Tuning a nanobody against a bacterial helix-turn-helix protein

The target is a bacterial HTH cro/C1-type domain-containing protein, or possibly one domain of it.

Target sequence: MRLREIFGTNLRRLRHASGLSQEELAHRAGINRNYVGLLERAANSPTLDTIERLAEELAVDPVRFFEKPGGR

Starting nanobody sequence: QVQLQESGGGLVQAGGSLRLSCAASGNLSDFFFLGWYRQAPGKEREFVAGIVLRYIKYADSVKGRFTISRDNAKNTVYLQMNSLKPEDTAVYYCAAASESSDELYWGQGTQVTVSS

Predicted starting complex, target first:
């Protein structure tokens, strides 16, 4: 199982729970909106800096991006 | 390829303690994520505890009873489990991820059985 798949699934879940669109989250985190979409679809792996920024803007511990490891 | 091997599982009575170890074949300091998960028979694998950078989080069901830690010099991640309950019975897996690899690495698991 790939890290980007776990991260992307949890990012989407947590973003929806926060009520933010991909565009709004990207704006707050200072990153490209297309990049949030790529991360959620597991087309790109996140950098550590991006993980911290997204966790801060979503007001969650970064560990939460790994809470749901998928159907394994 | 990084390999993870759990150890320290076994049979223990309720109220007892166990310390699980997870030995890594690579440098543990290269991993930004370290975690423990568990899976009871017929259940989905669930999160137990994790470290991302300096952040540590526990599942509500184990908070206050379990402690995750790491020893980079020994390339080992630990899960100290205190005040064990029959509900903690499961196969425990460690997991790790590094920025240099897009892989999430899993151990093979160690059985923990808590009897009443």
């Amino acid at each position: 199982m790939r890290l980007r798949e776990i991260f992307g699934t949890n990012l989407r879940r947590l973003r929806h729970a926060s009520g933010l669109s991909q565009e709004e989250l990207a704006h707050r985190a200072g990153i490209n909106r297309n990049y949030v979409g790529l991360l959620e679809r597991a087309a790109n792996s996140p950098t550590l800096d991006t993980i911290e920024r997204l966790a801060e803007e979503l007001a969650v511990d970064p560990v939460r991006f790994f809470e749901k490891p998928g159907g394994r | 390829q990084v390999q993870l091997q759990e150890s320290g599982g076994g049979l223990v009575q309720a109220g007892g303690s166990l310390r699980l170890s997870c030995a890594a074949s690579g440098n543990l300091s290269d991993f930004f994520f370290l975690g423990w998960y568990r899976q009871a028979p017929g259940k989905e694998r669930e999160f137990v505890a994790g470290i991302v950078l300096r952040y540590i989080k526990y599942a509500d069901s184990v908070k206050g009873r379990f402690t995750i830690s790491r020893d980079n010099a020994k390339n080992t991640v630990y899960l100290q489990m205190n005040s064990l309950k029959p509900e903690d019975t499961a196969v425990y897996y460690c997991a790790a991820a590094s920025e240099s690899s897009d892989e999430l690495y899993w151990g093979q698991g160690t059985q923990v059985t808590v009897s009443s």

Numbering runs sequentially along each chain, without an antibody scheme. The site on the target spans helices and loops, combining nonpolar Leu3, Ile6, Leu48, Pro62, Val63, Phe66 and Pro69 with charged residues such as Arg2, Glu52, Asp61 and Arg64.

None of these binders has been made or assayed, so structures and outcomes alike are computed. Each mutation is applied to the incumbent, the best nanobody so far. Residues belong to the nanobody unless identified as the target's.

Asp102 in CDR3 forms salt bridges with target Arg2 and Arg4, plus hydrogen bonds nearby. What does Asp102Asn do to complex formation?

Prediction: It is essentially unaffected. Asparagine loses the arginine contacts but keeps a backbone hydrogen bond with target Leu3 and a hydrogen bond to target Ser45, suggesting the charge is dispensable. The starting design remains the incumbent.

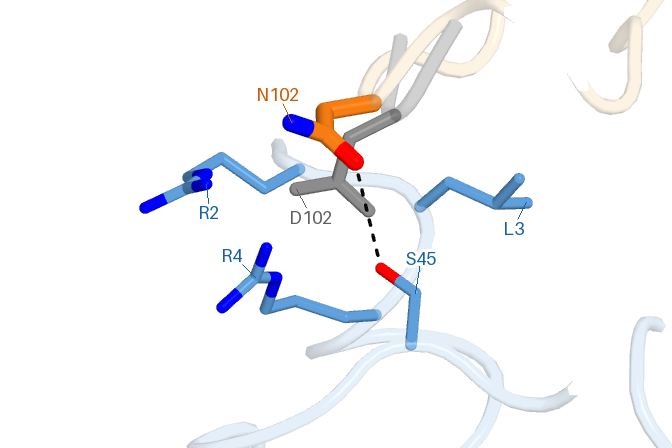
Asp102Asn, with the old side chain gray, the new one orange, and target Arg2, Leu3, Arg4 and Ser45 blue. Only one of the repeated predictions is pictured each time, with dashes for its possible hydrogen bonds; the text follows the consensus of the predictions, so the two can differ.

Tyr55 in CDR2 rests against target Pro62. Is Tyr55Met a gain or a loss for binding?

Prediction: Seemingly a large loss, with no reliable binding pose. A flexible chain may be a poor substitute for a flat ring against proline.

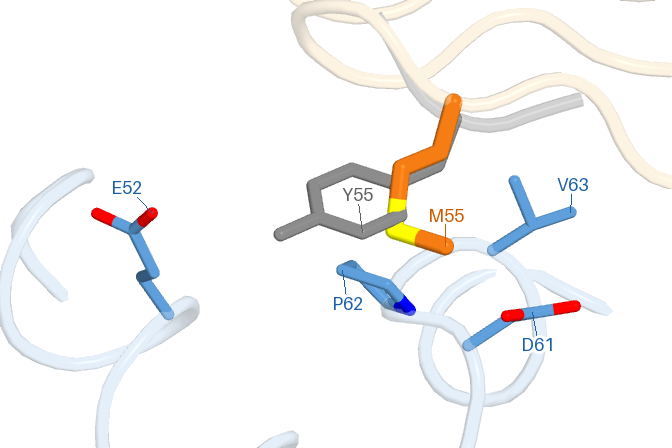
Tyr55Met with target Glu52, Asp61, Pro62 and Val63.

Ser98 in CDR3 only grazes target Leu3. Would Ser98Asn tighten or loosen the grip?

Prediction: Neither, likely. Asparagine finds no consistent partner on the target, so this position probably contributes little. Serine stays.

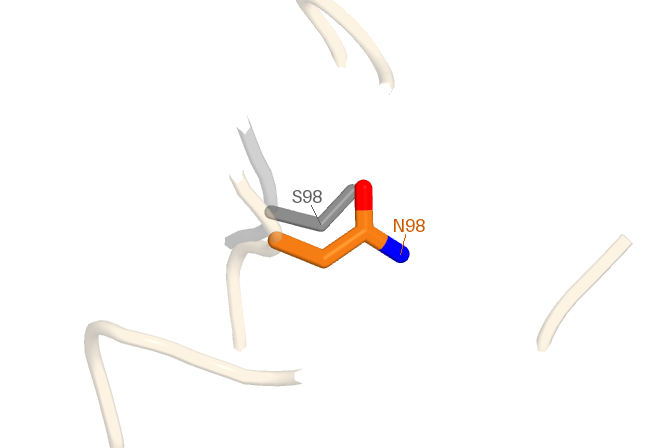
A close view of Ser98Asn.

Ala97 in CDR3 sits against target Leu3. How does Ala97Ile affect complex formation?

Prediction: It is strongly disfavoured, and the mutant cannot be placed with confidence. The space that suits a methyl group may be too tight for a branched side chain.

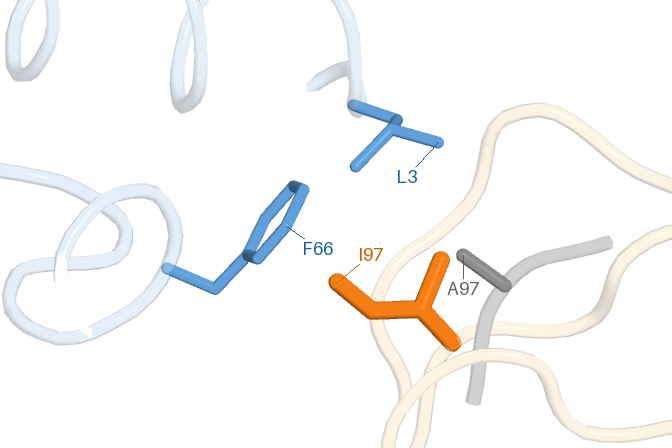
Ala97Ile with target Leu3 and Phe66.

Phe33 in CDR1 meets target Phe66. In your view, is Phe33Val a gain or a loss?

Prediction: Seemingly a loss. Valine makes no lasting contact, the pose shifts, and neighbouring Phe32 also leaves target Phe66. Valine is probably too short to stand in for the ring.

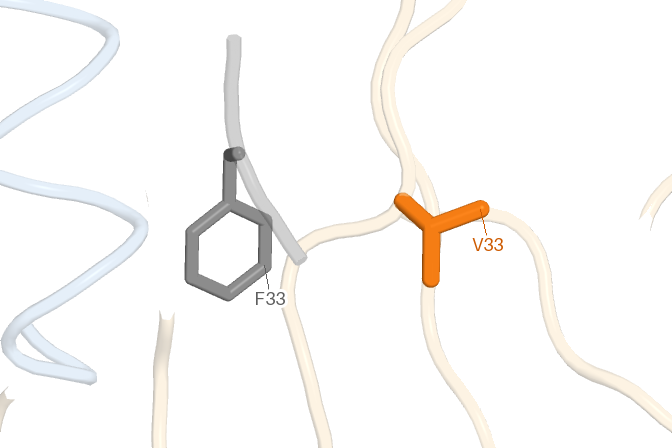
A close view of Phe33Val.

Lys57 in CDR2 lies along target Val63 and Arg64. Would Lys57Pro tighten or loosen the grip?

Prediction: Loosen it greatly, leaving no dependable pose. Proline removes the long side chain and may also distort the backbone.

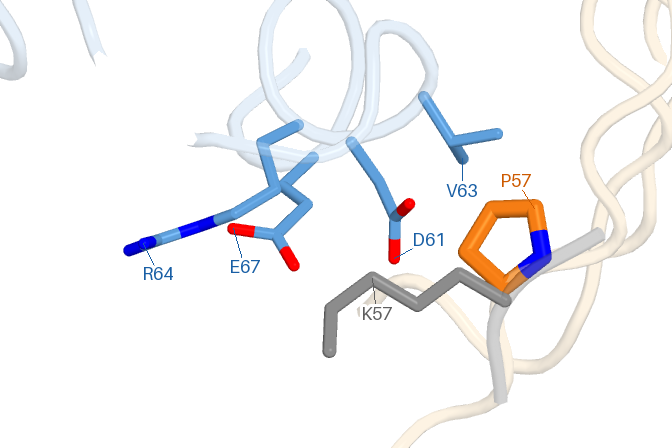
Lys57Pro with target Asp61, Val63, Arg64 and Glu67.

Leu104 in CDR3 contacts target Ile6. What does Leu104Arg do to complex formation?

Prediction: It is heavily disfavoured, and no convincing complex emerges. The likely cost is burying a charge against a nonpolar surface.

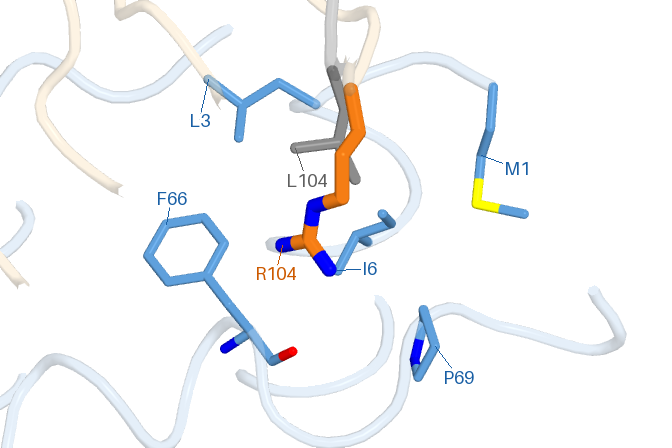
Leu104Arg with target Met1, Leu3, Ile6, Phe66 and Pro69.

Phe32 in CDR1 nestles among target Leu3, Leu48, Ile51 and Phe66. Is Phe32Pro a gain or a loss?

Prediction: Seemingly a large loss, with the pose left uncertain. Removing the aromatic ring, bending the loop, or both could be responsible.

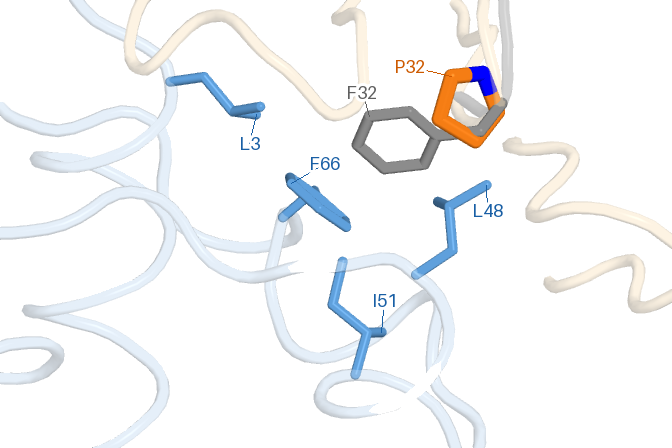
Phe32Pro with target Leu3, Leu48, Ile51 and Phe66.

Ser101 in CDR3 brushes target Leu3. Would Ser101Tyr tighten or loosen the grip?

Prediction: Probably neither. Tyrosine also just brushes that leucine. Asp102 trades its hydrogen bond to target Ser45 for one to the backbone of target Leu3, and Phe32 leaves target Ile51. The added ring apparently finds little to hold, and serine stays.

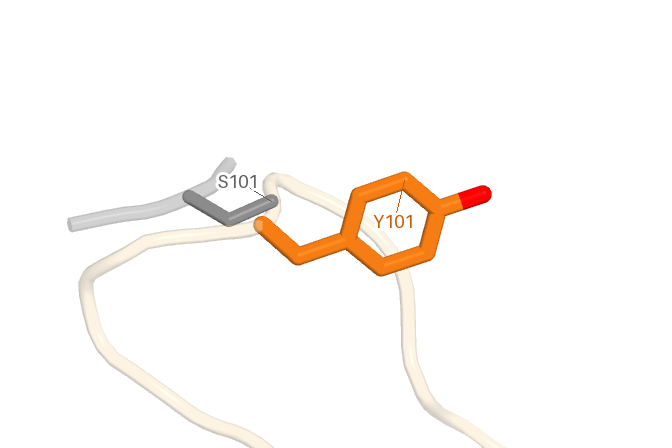
A close view of Ser101Tyr.

Gly50 in CDR2 lies just within reach of target Val63. How does Gly50Asn affect complex formation?

Prediction: It is strongly disfavoured, with no trustworthy pose. There may be too little room for a side chain here.

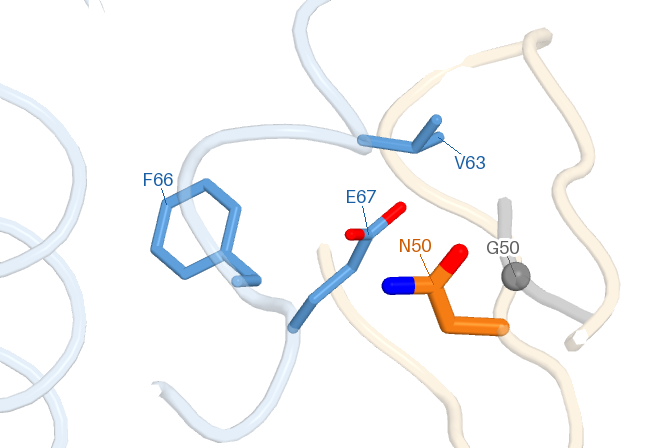
Gly50Asn with target Val63, Phe66 and Glu67.

At that same glycine beside target Val63, is Gly50Ser a gain or a loss?

Prediction: Seemingly another large loss, again without a settled pose. Even serine appears too much, suggesting a need for glycine's small size or its backbone freedom.

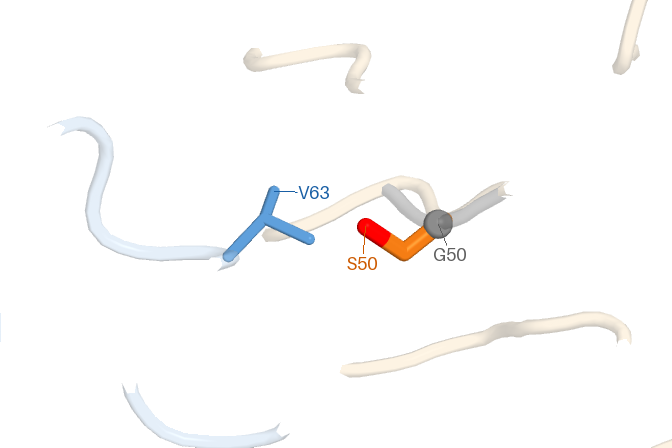
Gly50Ser with target Val63.

Return to Phe33, which touches target Phe66. Would Phe33Trp tighten or loosen the grip?

Prediction: Loosen it greatly, and no clear binding mode remains. With valine apparently too small and tryptophan perhaps too bulky, fit seems to matter beyond nonpolar character.

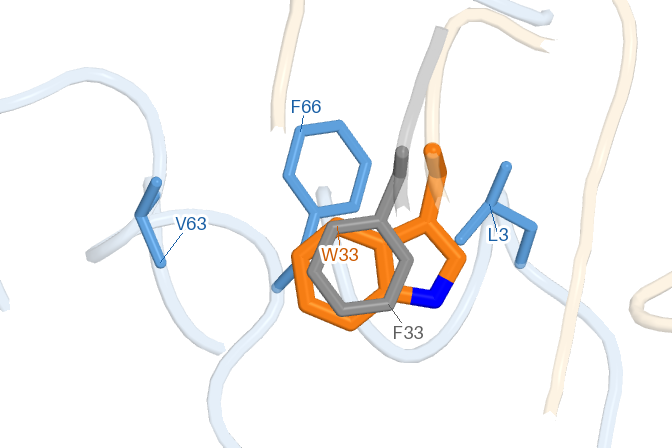
Phe33Trp with target Leu3, Val63 and Phe66.

Lys57 still lies along target Val63 and Arg64. What does Lys57Tyr do to complex formation?

Prediction: It is strongly favoured. Tyrosine keeps both contacts and adds target Asp61, while Tyr55 now touches and hydrogen-bonds to target Glu52. The ring plausibly offers a broader surface, without proline's backbone constraint, and removes a positive charge beside target Arg64. This mutant becomes the incumbent.

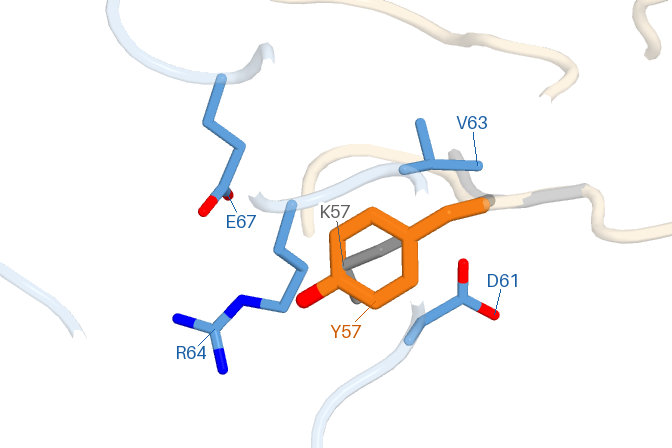
Lys57Tyr with target Asp61, Val63, Arg64 and Glu67.

With Tyr57 carried forward, consider Phe33 against target Phe66 again. Is Phe33Asn a gain or a loss?

Prediction: Seemingly a large loss, with no credible placement on the target. A small polar amide probably cannot replace the contact between rings, consistent with a preference for phenylalanine's size and shape.

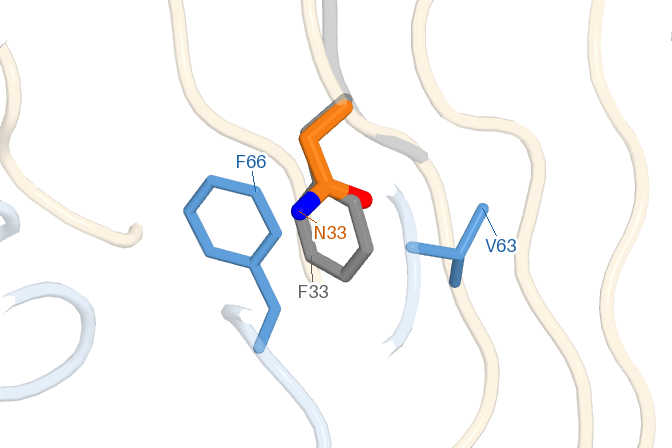
Phe33Asn with target Val63 and Phe66.

In the incumbent, Glu99 in CDR3 touches target Leu48 and hydrogen-bonds to its backbone. Would Glu99Arg tighten or loosen the grip?

Prediction: Neither, likely. Arginine only skims that leucine, and Leu53 loses contact with target Glu52. Tolerance of a reversed charge suggests these contacts are peripheral. Glutamate stays.

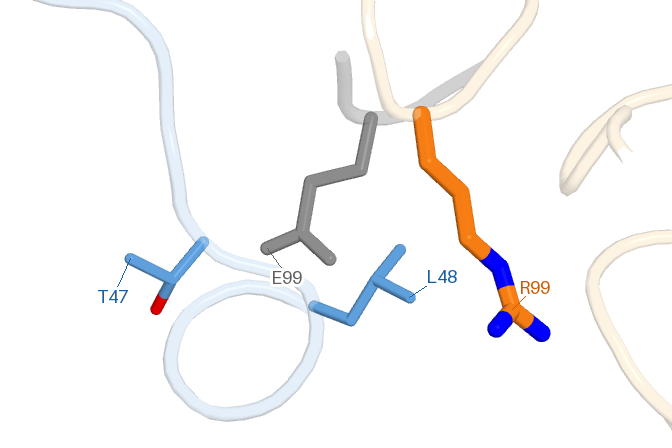
Glu99Arg with target Thr47 and Leu48.

Val52 in CDR2 sits against target Pro62, Val63 and Phe66. How does Val52Leu affect complex formation?

Prediction: It is favoured. Leucine keeps target Val63 and Phe66 but gives up the proline. Leu53 moves from target Glu52 to target Leu48, Leu104 gains target Leu3, and Asp102 loses its packing and hydrogen bond with target Arg4. The longer side chain may seat the nonpolar surfaces together better. This mutant becomes the incumbent, carrying Leu52 and Tyr57.

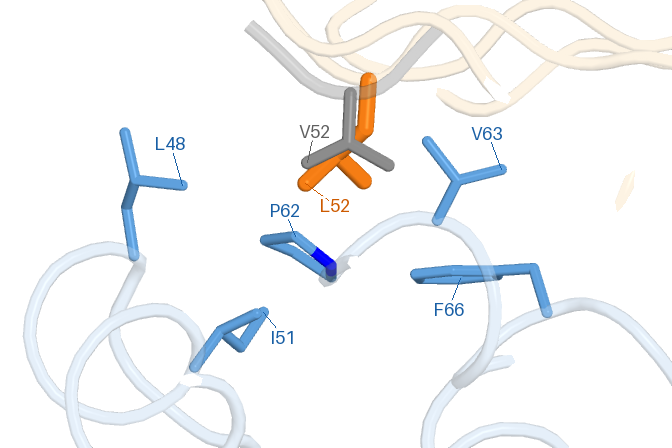
Val52Leu with target Leu48, Ile51, Pro62, Val63 and Phe66.

Gly50 still makes only glancing contact with target Val63. Is Gly50Leu a gain or a loss?

Prediction: Seemingly a large loss. Leucine does reach target Val63 and Phe66. Phe33 also gains target Leu3, Tyr57 gains target Pro62, and Glu44 forms a salt bridge with target Lys68. However, Phe32 loses target Phe66, Leu52 loses target Val63, and Tyr55 loses target Pro62. As with asparagine and serine, added bulk may disturb the surrounding fit, so new contacts need not mean improvement.

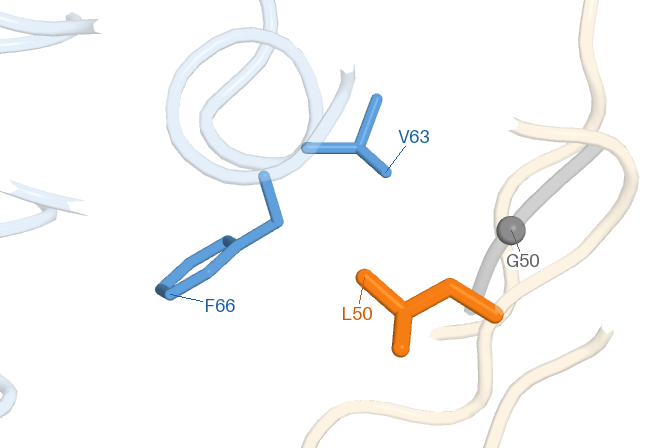
Gly50Leu with target Val63 and Phe66.

Ile56 in CDR2 scarcely reaches target Asp61 and Val63. Would Ile56Val tighten or loosen the grip?

Prediction: Probably neither. Valine makes the same faint contacts, so the missing carbon seems unimportant. Isoleucine stays.

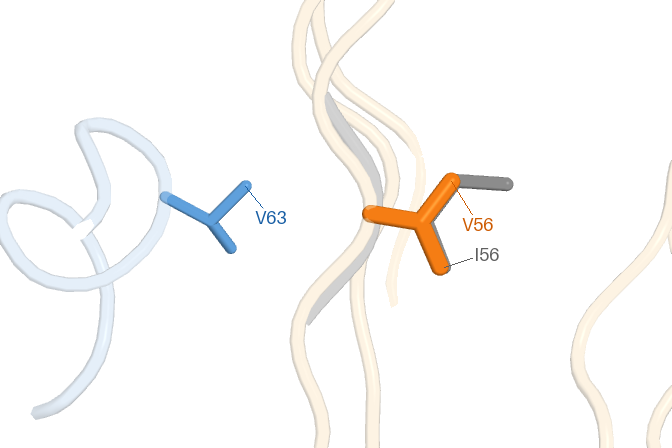
Ile56Val with target Val63.

The best design overall carries Lys57Tyr and Val52Leu. It is predicted to bind far better than the starting nanobody, with a confidently modelled interface.

Final sequence: QVQLQESGGGLVQAGGSLRLSCAASGNLSDFFFLGWYRQAPGKEREFVAGILLRYIYYADSVKGRFTISRDNAKNTVYLQMNSLKPEDTAVYYCAAASESSDELYWGQGTQVTVSS

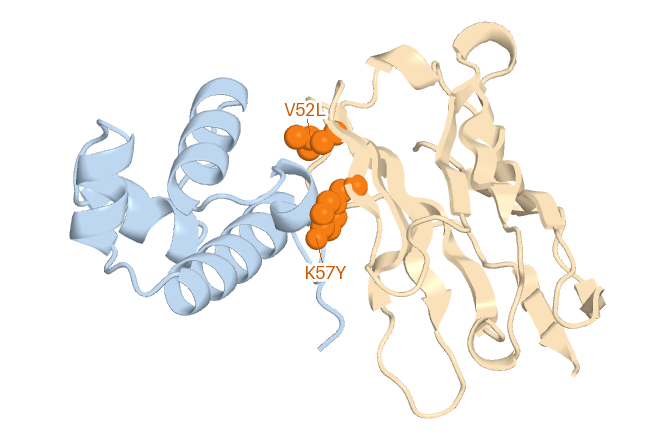
The final complex, with the target pale blue, the nanobody pale orange, and the Val52Leu and Lys57Tyr side chains as orange spheres.

The predictions favour a binder that closely covers this target's nonpolar patch. That means phenylalanines at 32 and 33 against target Phe66, leucine at 52 against target Val63 and Phe66, and leucine at 104 against target Leu3 and Ile6. Tyrosines suit the charged border, with Tyr55 at target Glu52 and Pro62, and Tyr57 across target Asp61, Val63 and Arg64. Leu53 and framework Tyr37, Phe47 and Trp106 also make contact, though no mutant probes them.

The predictions also favour keeping Gly50 and Ala97 small. They argue against proline at 32 or 57, a smaller, larger or polar replacement for Phe33, methionine at 55, and arginine at 104. Positions 56, 98, 99, 101 and 102 tolerate the mutations tried, with no clear predicted benefit.